# Editing a minibinder against an N-terminal E2 ubiquitin-conjugating enzyme

The target is a eukaryotic N-terminal E2 ubiquitin-conjugating enzyme.

Target sequence: MAAPFPVSCARRIQKELTALHAEPVPGVTLKSGPDTLADKSTDINMIIKGAEGTIYNGEEFNLRFRMNERYPFESPEVVFQPPNIPLHPHIYSNGHICLSILGNDWSPALTISAVCLSIVSMLSSCKEKKRPPDDQFYIRTASMNPKATRWMYHDDNV

Starting binder: SKYPPLNAKEDRQLNALLRRFARRIEANKKMSEKEKARLIKRLEALLEVGDFARVIKIARDWLARN

Here is the predicted structure of the unmutated complex.
Amino acid sequence: MAAPFPVSCARRIQKELTALHAEPVPGVTLKSGPDTLADKSTDINMIIKGAEGTIYNGEEFNLRFRMNERYPFESPEVVFQPPNIPLHPHIYSNGHICLSILGNDWSPALTISAVCLSIVSMLSSCKEKKRPPDDQFYIRTASMNPKATRWMYHDDNV
Amino acid sequence: SKYPPLNAKEDRQLNALLRRFARRIEANKKMSEKEKARLIKRLEALLEVGDFARVIKIARDWLARN
């Protein structure tokens, strides 16, 4: 059976989940993820609550991290899951997230917590619920894996 | 919307067409990036209003020439 992570990758993920438990990100609840180094799951599932005072107040969203064996040197695959994908100018209707740190600006120094904070910040700063203007084109041309999808065209204001 | 929706088969056919278009236009070396962006934005606008017939025609015509 192929191991989904090298031991160092699995240790890094466990360290991050332990830290997240000890110092939670407001509005973020860990729903499921690998419990031990022997856990074969590559998926970490979070619930993101819309912050009070934002247009998402009272809403809950499902966010999935999927790691590969090169984490943290490669970015995690981070996708909102149905049902209830947030309506946001940088979130596609298939759950893909247009956020630079999930792509070209990823750094191994970034963590699951840092990504969650960025996503909460992105939601909290939103003033208008709408899809990206290229949503219908993107979702019809994109891979199911956002890291495998080339951005055909995009503004630099992610 | 004044445009008819697609059934599931038509939707899959449109997706396949647009994926082919997207790959070919990205690889195209004769068009400038501004020309590519302009064409893609035109298709995006038509998709958003649901004018799938025009999207199909534009994409097919472009693929036939490129």

All structures and effects on binding here are computed, so treat them as plausible estimates rather than measurements.

## Candidate 1

Changing binder leucine 14 to aspartate, alanine 22 to isoleucine and glutamate 48 to leucine leaves predicted binding about the same. The pose is different, though. Position 14 loses target Arg140, position 22 moves from target Thr141 and Met152 to Phe73 and Pro108, and position 48 leaves target Gln136 for Arg11, Arg12 and Lys15. The tie says little about the original site, and the edits are dropped.

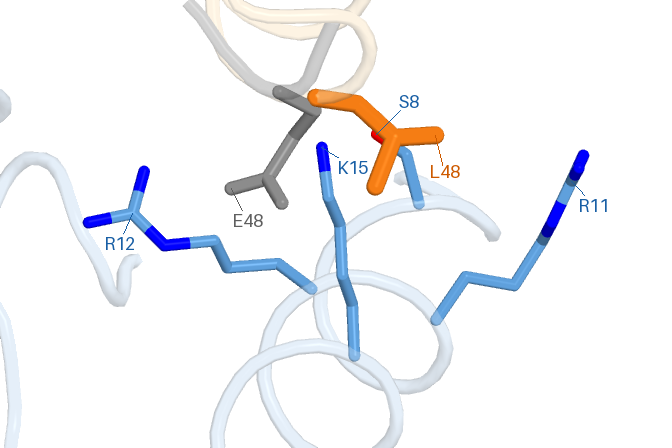
Glutamate 48 to leucine in the new pose, with the old side chain gray, the new one orange, and target Arg11, Arg12 and Lys15 blue. In every panel, a dashed line is a polar contact in that particular model; the description keeps to bonds found in a majority of the models.

## Candidate 2

The edit is asparagine 15 to glutamate, and predicted binding declines steeply. Binder Asn15 lies against target Arg140 and hydrogen-bonds to it. Glutamate might seem a natural partner for arginine, yet no reliable complex emerges, suggesting that opposite charge alone is insufficient. Asparagine stays.

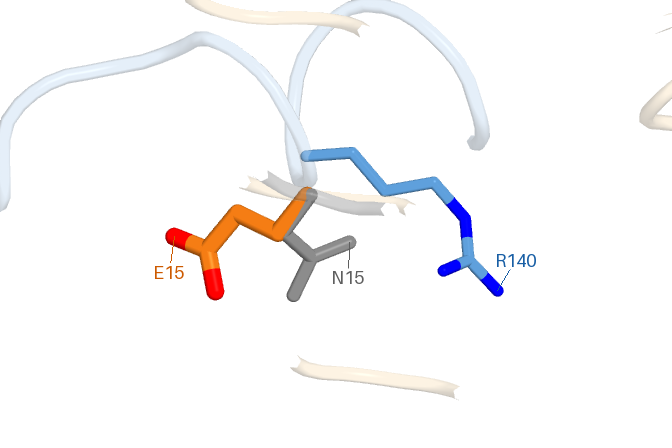
Asparagine 15 to glutamate, overlaid on the earlier pose beside target Arg140.

## Candidate 3

For isoleucine 25 to tryptophan, the computed verdict is strongly detrimental. Binder Ile25 has no lasting target contact, and the variant cannot be placed with confidence. The bulky ring may disturb the binder's own packing, but the contacts do not establish that. Isoleucine stays.

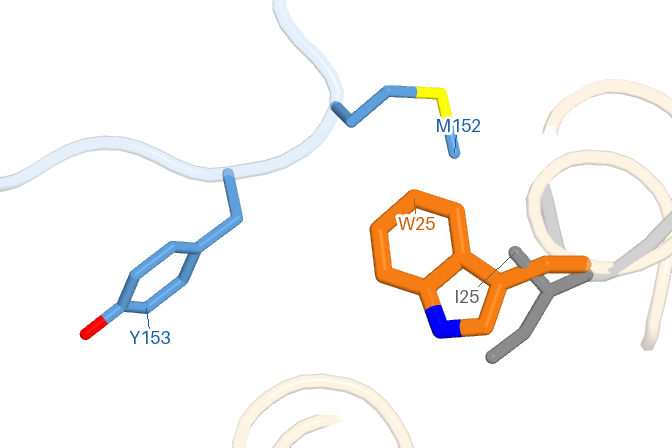
Isoleucine 25 to tryptophan, overlaid on the earlier pose near target Met152 and Tyr153.

## Candidate 4

Changing asparagine 15 to histidine is expected to leave binding about as tight. The binder adopts another pose, where histidine meets target Tyr138, Thr141 and Met152, and a hydrogen bond to Thr141 replaces the one to Arg140. The starting binder remains the best design so far.

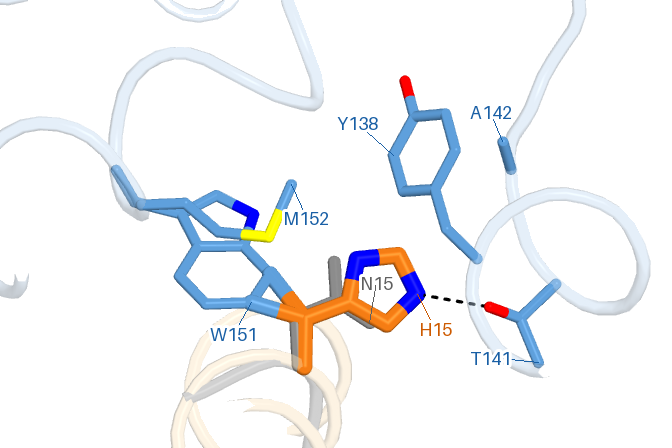
Asparagine 15 to histidine in the new pose, with target Tyr138, Thr141 and Met152.

## Candidate 5

Next comes alanine 37 to methionine, in the second helix, and predicted binding improves greatly. Both side chains touch target Tyr153, but long, flexible methionine may cover the ring better. Binder Ala22 and Leu43 also gain contact with target Phe137, and binder Lys41 with target Pro133. Binder Glu44 loses its contact with target Phe137 but escapes a close like-charge pairing with target Asp134. The edit is kept.

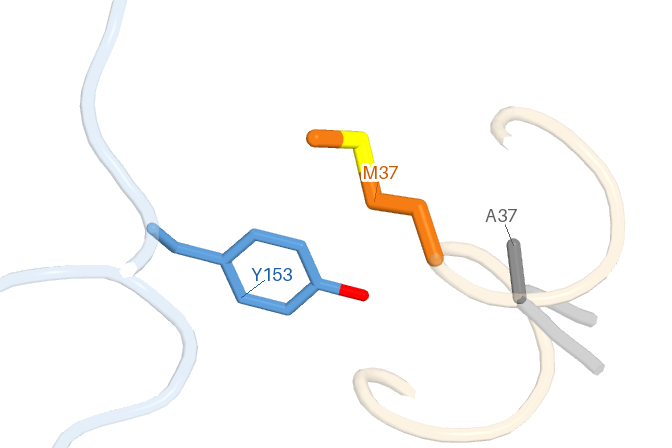
Alanine 37 to methionine beside target Tyr153.

## Candidate 6

Methionine 37 to tyrosine with phenylalanine 52 to tyrosine is predicted to be very harmful. Position 37 still meets target Tyr153, and position 52, in the third helix, still grazes target Arg140. However, binder Glu44 again approaches negatively charged target Asp134, and contacts with target Pro133 disappear. A rigid ring at 37 might undo methionine's fit, though neither edit is isolated. Both are dropped.

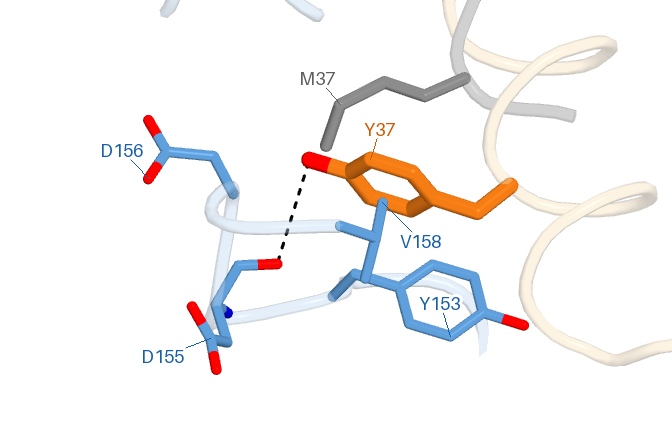
Methionine 37 to tyrosine with target Tyr153, Asp155 and Asp156.

## Candidate 7

With alanine 22 to lysine and lysine 41 to tyrosine, the binder is predicted to hold more tightly. Lys22 keeps the contacts with target Phe137 and Thr141 and adds a hydrogen bond to Thr141. Binder Tyr41 rests on target Pro133, as lysine did, and aromatic rings often suit proline. Either edit could be responsible, and both carry forward.

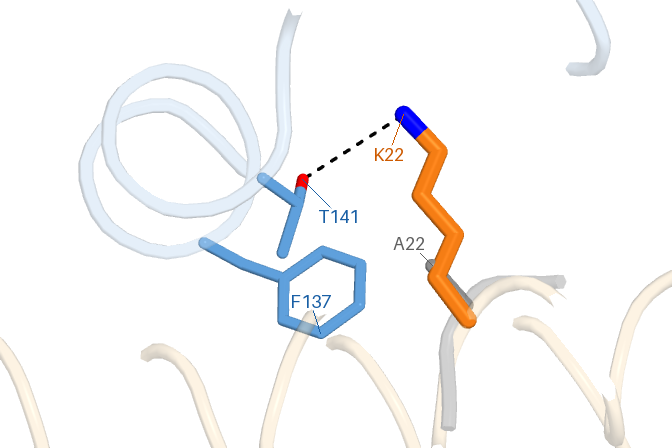
Alanine 22 to lysine beside target Phe137 and Thr141.

## Candidate 8

The edit is leucine 14 to glutamate, and modelled binding falls sharply. Binder Leu14 only brushes target Arg140, so its contacts do not explain why the variant lacks a dependable pose. Leucine stays.

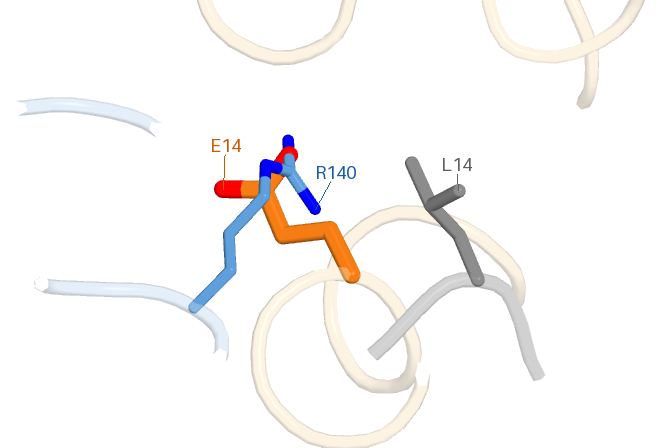
Leucine 14 to glutamate, overlaid on the earlier pose near target Arg140.

## Candidate 9

For leucine 18 to isoleucine, the prediction is strongly unfavorable. The new side chain retains target Phe137 and Arg140 and even adds Thr141, so the contacts offer no explanation. Isoleucine branches nearer the backbone, which may suit this helical site poorly. The edit is dropped.

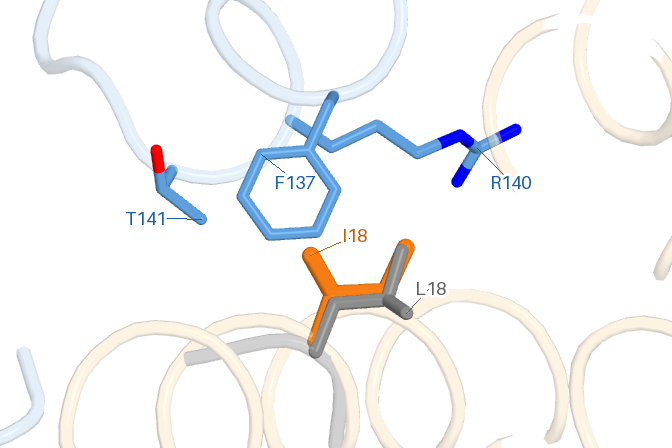
Leucine 18 to isoleucine in the variant's pose, with target Phe137, Arg140 and Thr141.

## Candidate 10

Together, leucine 18 to glutamate, arginine 19 to asparagine and glutamate 33 to methionine are expected to weaken binding greatly. No convincing pose remains. Previously, binder Leu18 met target Phe137 and Arg140, binder Arg19 met target Thr141, and binder Glu33 grazed target Met152. A charge against the phenylalanine ring is one possible cause. All three edits are dropped.

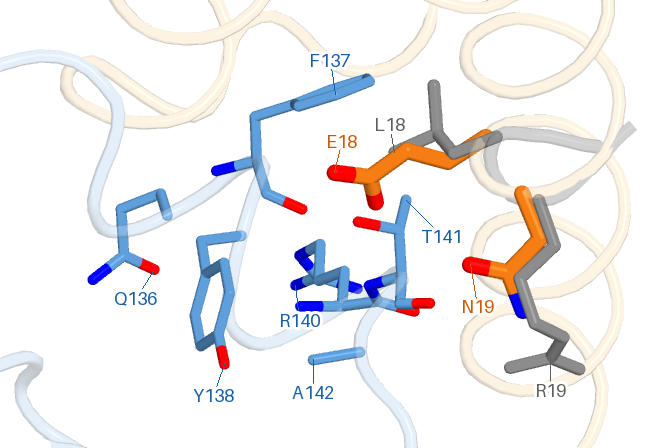
Leucine 18 to glutamate and arginine 19 to asparagine, overlaid on the earlier pose with target Phe137, Arg140 and Thr141.

## Candidate 11

The edit is leucine 14 to valine, with essentially no change in predicted binding. Valine also just brushes target Arg140, while binder Phe52 settles against that arginine. Compared with glutamate, this suggests that nonpolar character matters more than size here, at least in this pose. Leucine stays.

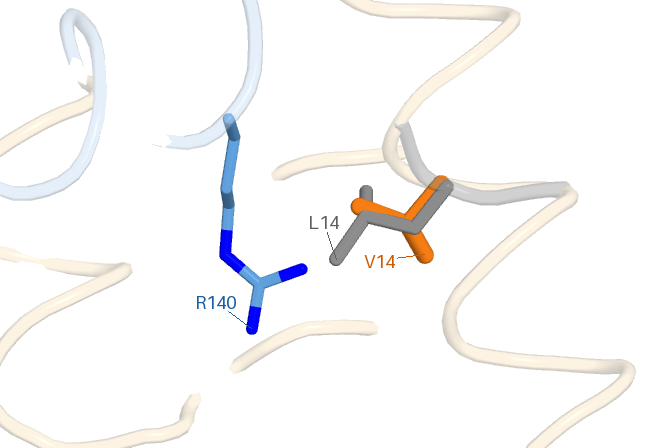
Leucine 14 to valine near target Arg140.

## Candidate 12

For lysine 9 to glutamate, glutamine 13 to glutamate and glutamate 44 to serine, the computed verdict is beneficial. Positions 9 and 13 make no steady target contact before or after. Binder Glu44 hydrogen-bonds to the target backbone from Asp135 to Phe137, and Ser44 extends this to Pro133 and Asp134. A small, neutral hydroxyl plausibly fits this acidic stretch better, although it is not tested alone.

Binder Tyr41 also gains target Asp134, and binder Leu43 gains target Phe137, while binder Lys22 loses its hydrogen bond to target Thr141. All three edits carry forward.

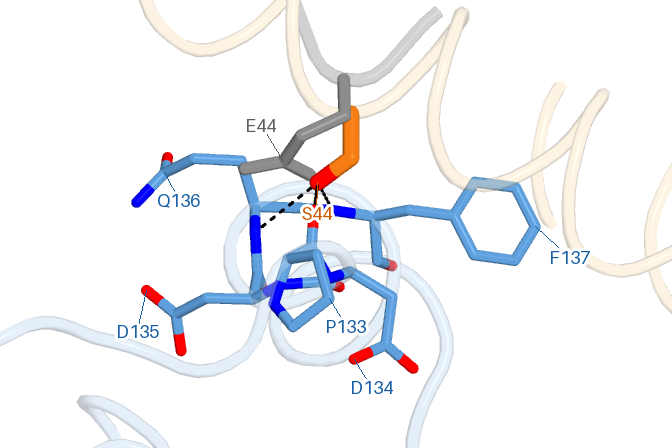
Glutamate 44 to serine beside target Pro133 through Phe137.

## Candidate 13

Changing tryptophan 62 to phenylalanine leaves modelled binding about as tight. Neither ring holds a target contact from this third-helix position. The pose shifts and binder Tyr41 gains a hydrogen bond to target His154, without evident benefit. Tryptophan stays.

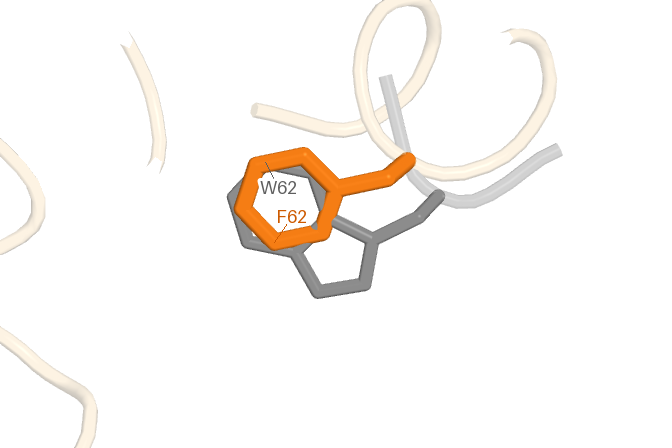
Tryptophan 62 to phenylalanine, with no target residue near enough to draw.

## Candidate 14

The edits are asparagine 15 to tyrosine, lysine 22 to tryptophan and leucine 43 to isoleucine, and predicted binding drops steeply. Position 15 loses its hydrogen bond to target Arg140, position 22 trades target Trp151 for Met152, and position 43 keeps target Phe137. The pose shifts, perhaps to accommodate the large rings, and binder Asp11 loses its salt bridge to target Arg140. None is kept.

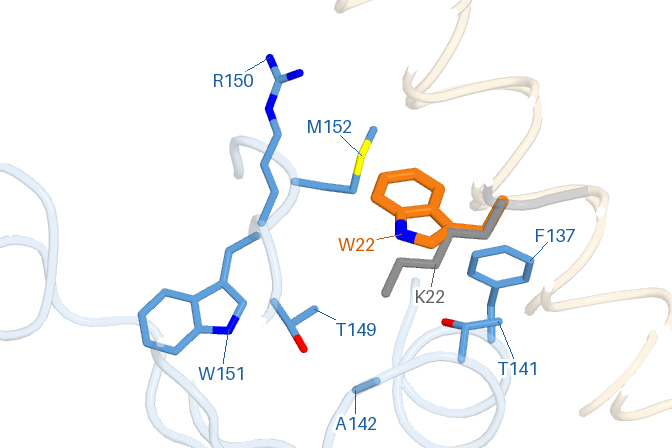
Lysine 22 to tryptophan with target Phe137, Thr141, Trp151 and Met152.

## Candidate 15

Glutamate 48 to aspartate with phenylalanine 52 to arginine is computed to be detrimental. Binder Asp48 still touches target Gln136, while position 52 loses its light contact with target Arg140. Shorter reach at 48 or repulsion between the arginines could contribute. Both edits are dropped.

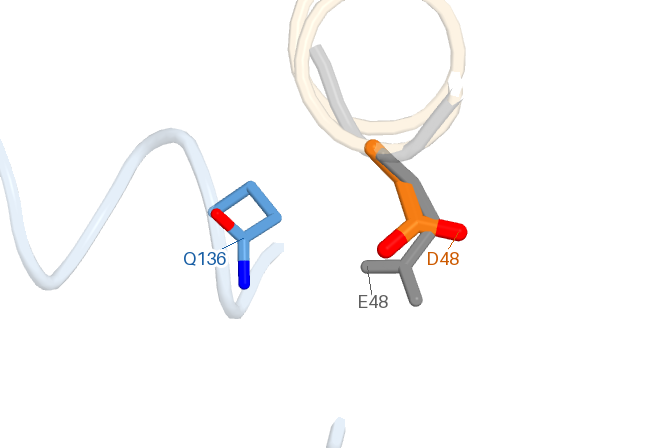
Glutamate 48 to aspartate beside target Gln136.

## Candidate 16

Alone, leucine 43 to isoleucine is expected to leave binding much the same. Its contact with target Phe137 becomes marginal at no apparent cost, which points to the other edits as the problem in candidate 14. Leucine stays.

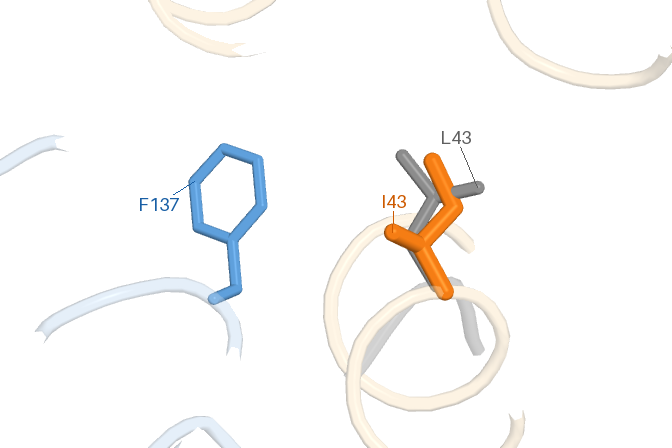
Leucine 43 to isoleucine beside target Phe137.

## Candidate 17

The edits are serine 1 to asparagine, isoleucine 25 to leucine and leucine 43 to isoleucine, and predicted binding holds level. Positions 1 and 25 still lack stable target contacts, while position 43 stays against target Phe137. Position 25 seems to accept a similarly sized replacement more readily than tryptophan. The best design so far is unchanged.

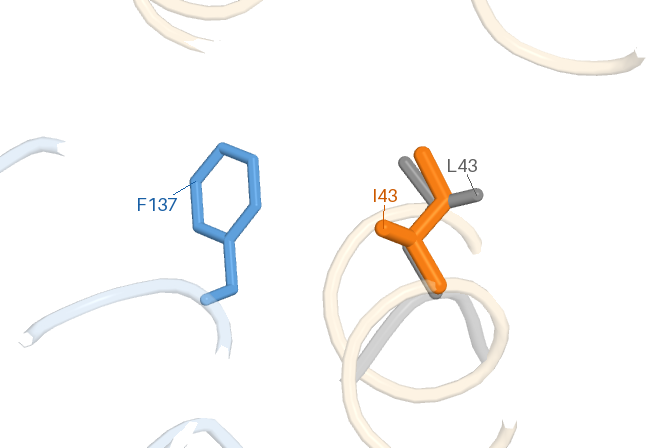
Leucine 43 to isoleucine in this variant, with target Phe137.

## Candidate 18

For aspartate 11 to serine, tyrosine 41 to tryptophan and leucine 47 to asparagine, the modelled verdict is severely detrimental. Position 11's salt bridge to target Arg140 becomes a hydrogen bond, and position 41 leaves target Pro133 while reaching Tyr153 and Asn157. Position 47 trades its packing against target Gln136 and Arg140 for a hydrogen bond to Arg140.

In the shifted pose, binder Phe21 and Lys22 lose target Phe137. The new contacts apparently cannot compensate, and the edits are dropped.

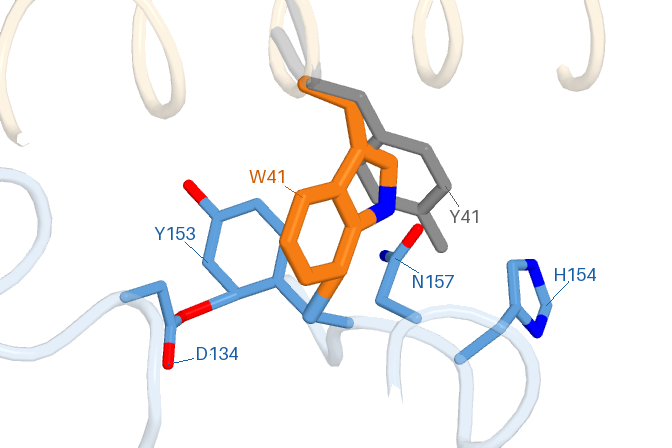
Tyrosine 41 to tryptophan in the new pose, with target Asp134, Tyr153 and Asn157.

## Candidate 19

Changing aspartate 11 to tryptophan and tyrosine 41 to glutamate is predicted to leave binding far weaker. No trustworthy pose is found. Tryptophan cannot form the salt bridge to target Arg140, and glutamate would bring negative charge beside target Asp134, so either could be at fault. Neither is kept.

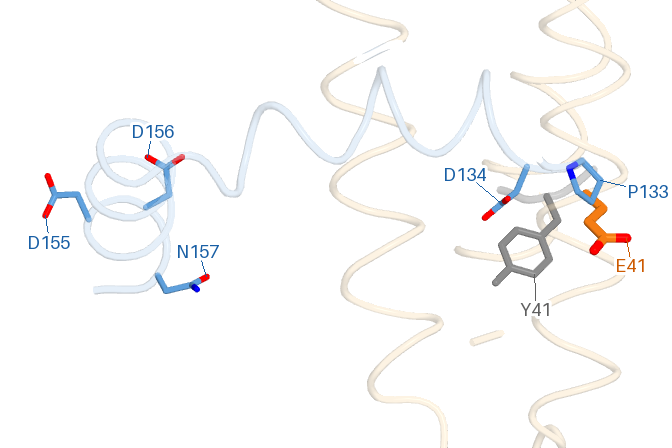
Tyrosine 41 to glutamate with target Pro133, Asp134, Asp155 and Asp156.

## The resulting design and the target's preferences

The best design overall is candidate 12, predicted to bind far better than the start. It carries Glu9, Glu13, Lys22, Met37, Tyr41 and Ser44.

Final binder: SKYPPLNAEEDRELNALLRRFKRRIEANKKMSEKEKMRLIYRLSALLEVGDFARVIKIARDWLARN

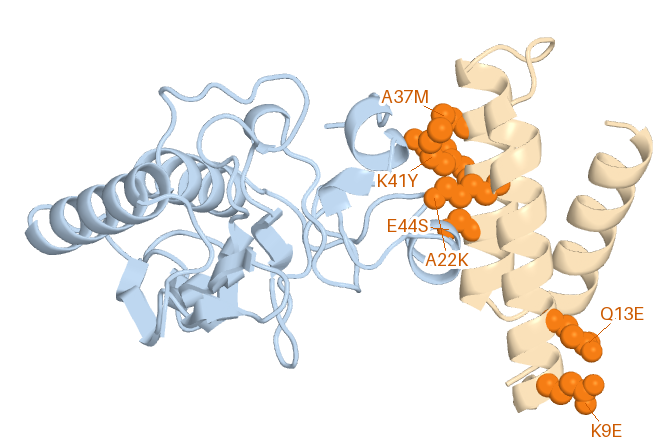
The final complex, with the target pale blue, the binder pale orange and side chains that differ from the start as orange spheres.

The predictions favor a nonpolar surround for target Phe137, supplied by binder Leu18, Phe21, Ile40, Leu43, Leu47 and the hydrocarbon part of Lys22. At target Arg140, they favor an acid at binder position 11 and a neutral hydrogen-bonding partner at 15. Around the edge, binder Arg19, Glu26 and Glu48 meet target Thr141, Trp151 and Gln136, respectively.

Beside target Pro133 and Asp134, the favored combination has tyrosine at binder position 41 and a small hydroxyl at 44 that bonds to the backbone. Methionine at 37 is the only gain traced to a single edit, although its contact with target Tyr153 is not part of the final interface.

The predictions argue against glutamate at binder positions 14 and 15, tryptophan at 25, and even isoleucine at 18. With less certainty, because the edits come in groups, they also disfavor removing the salt bridge at 11, placing large rings at both 15 and 22, and putting acids at 41 or 44 beside the target's aspartates.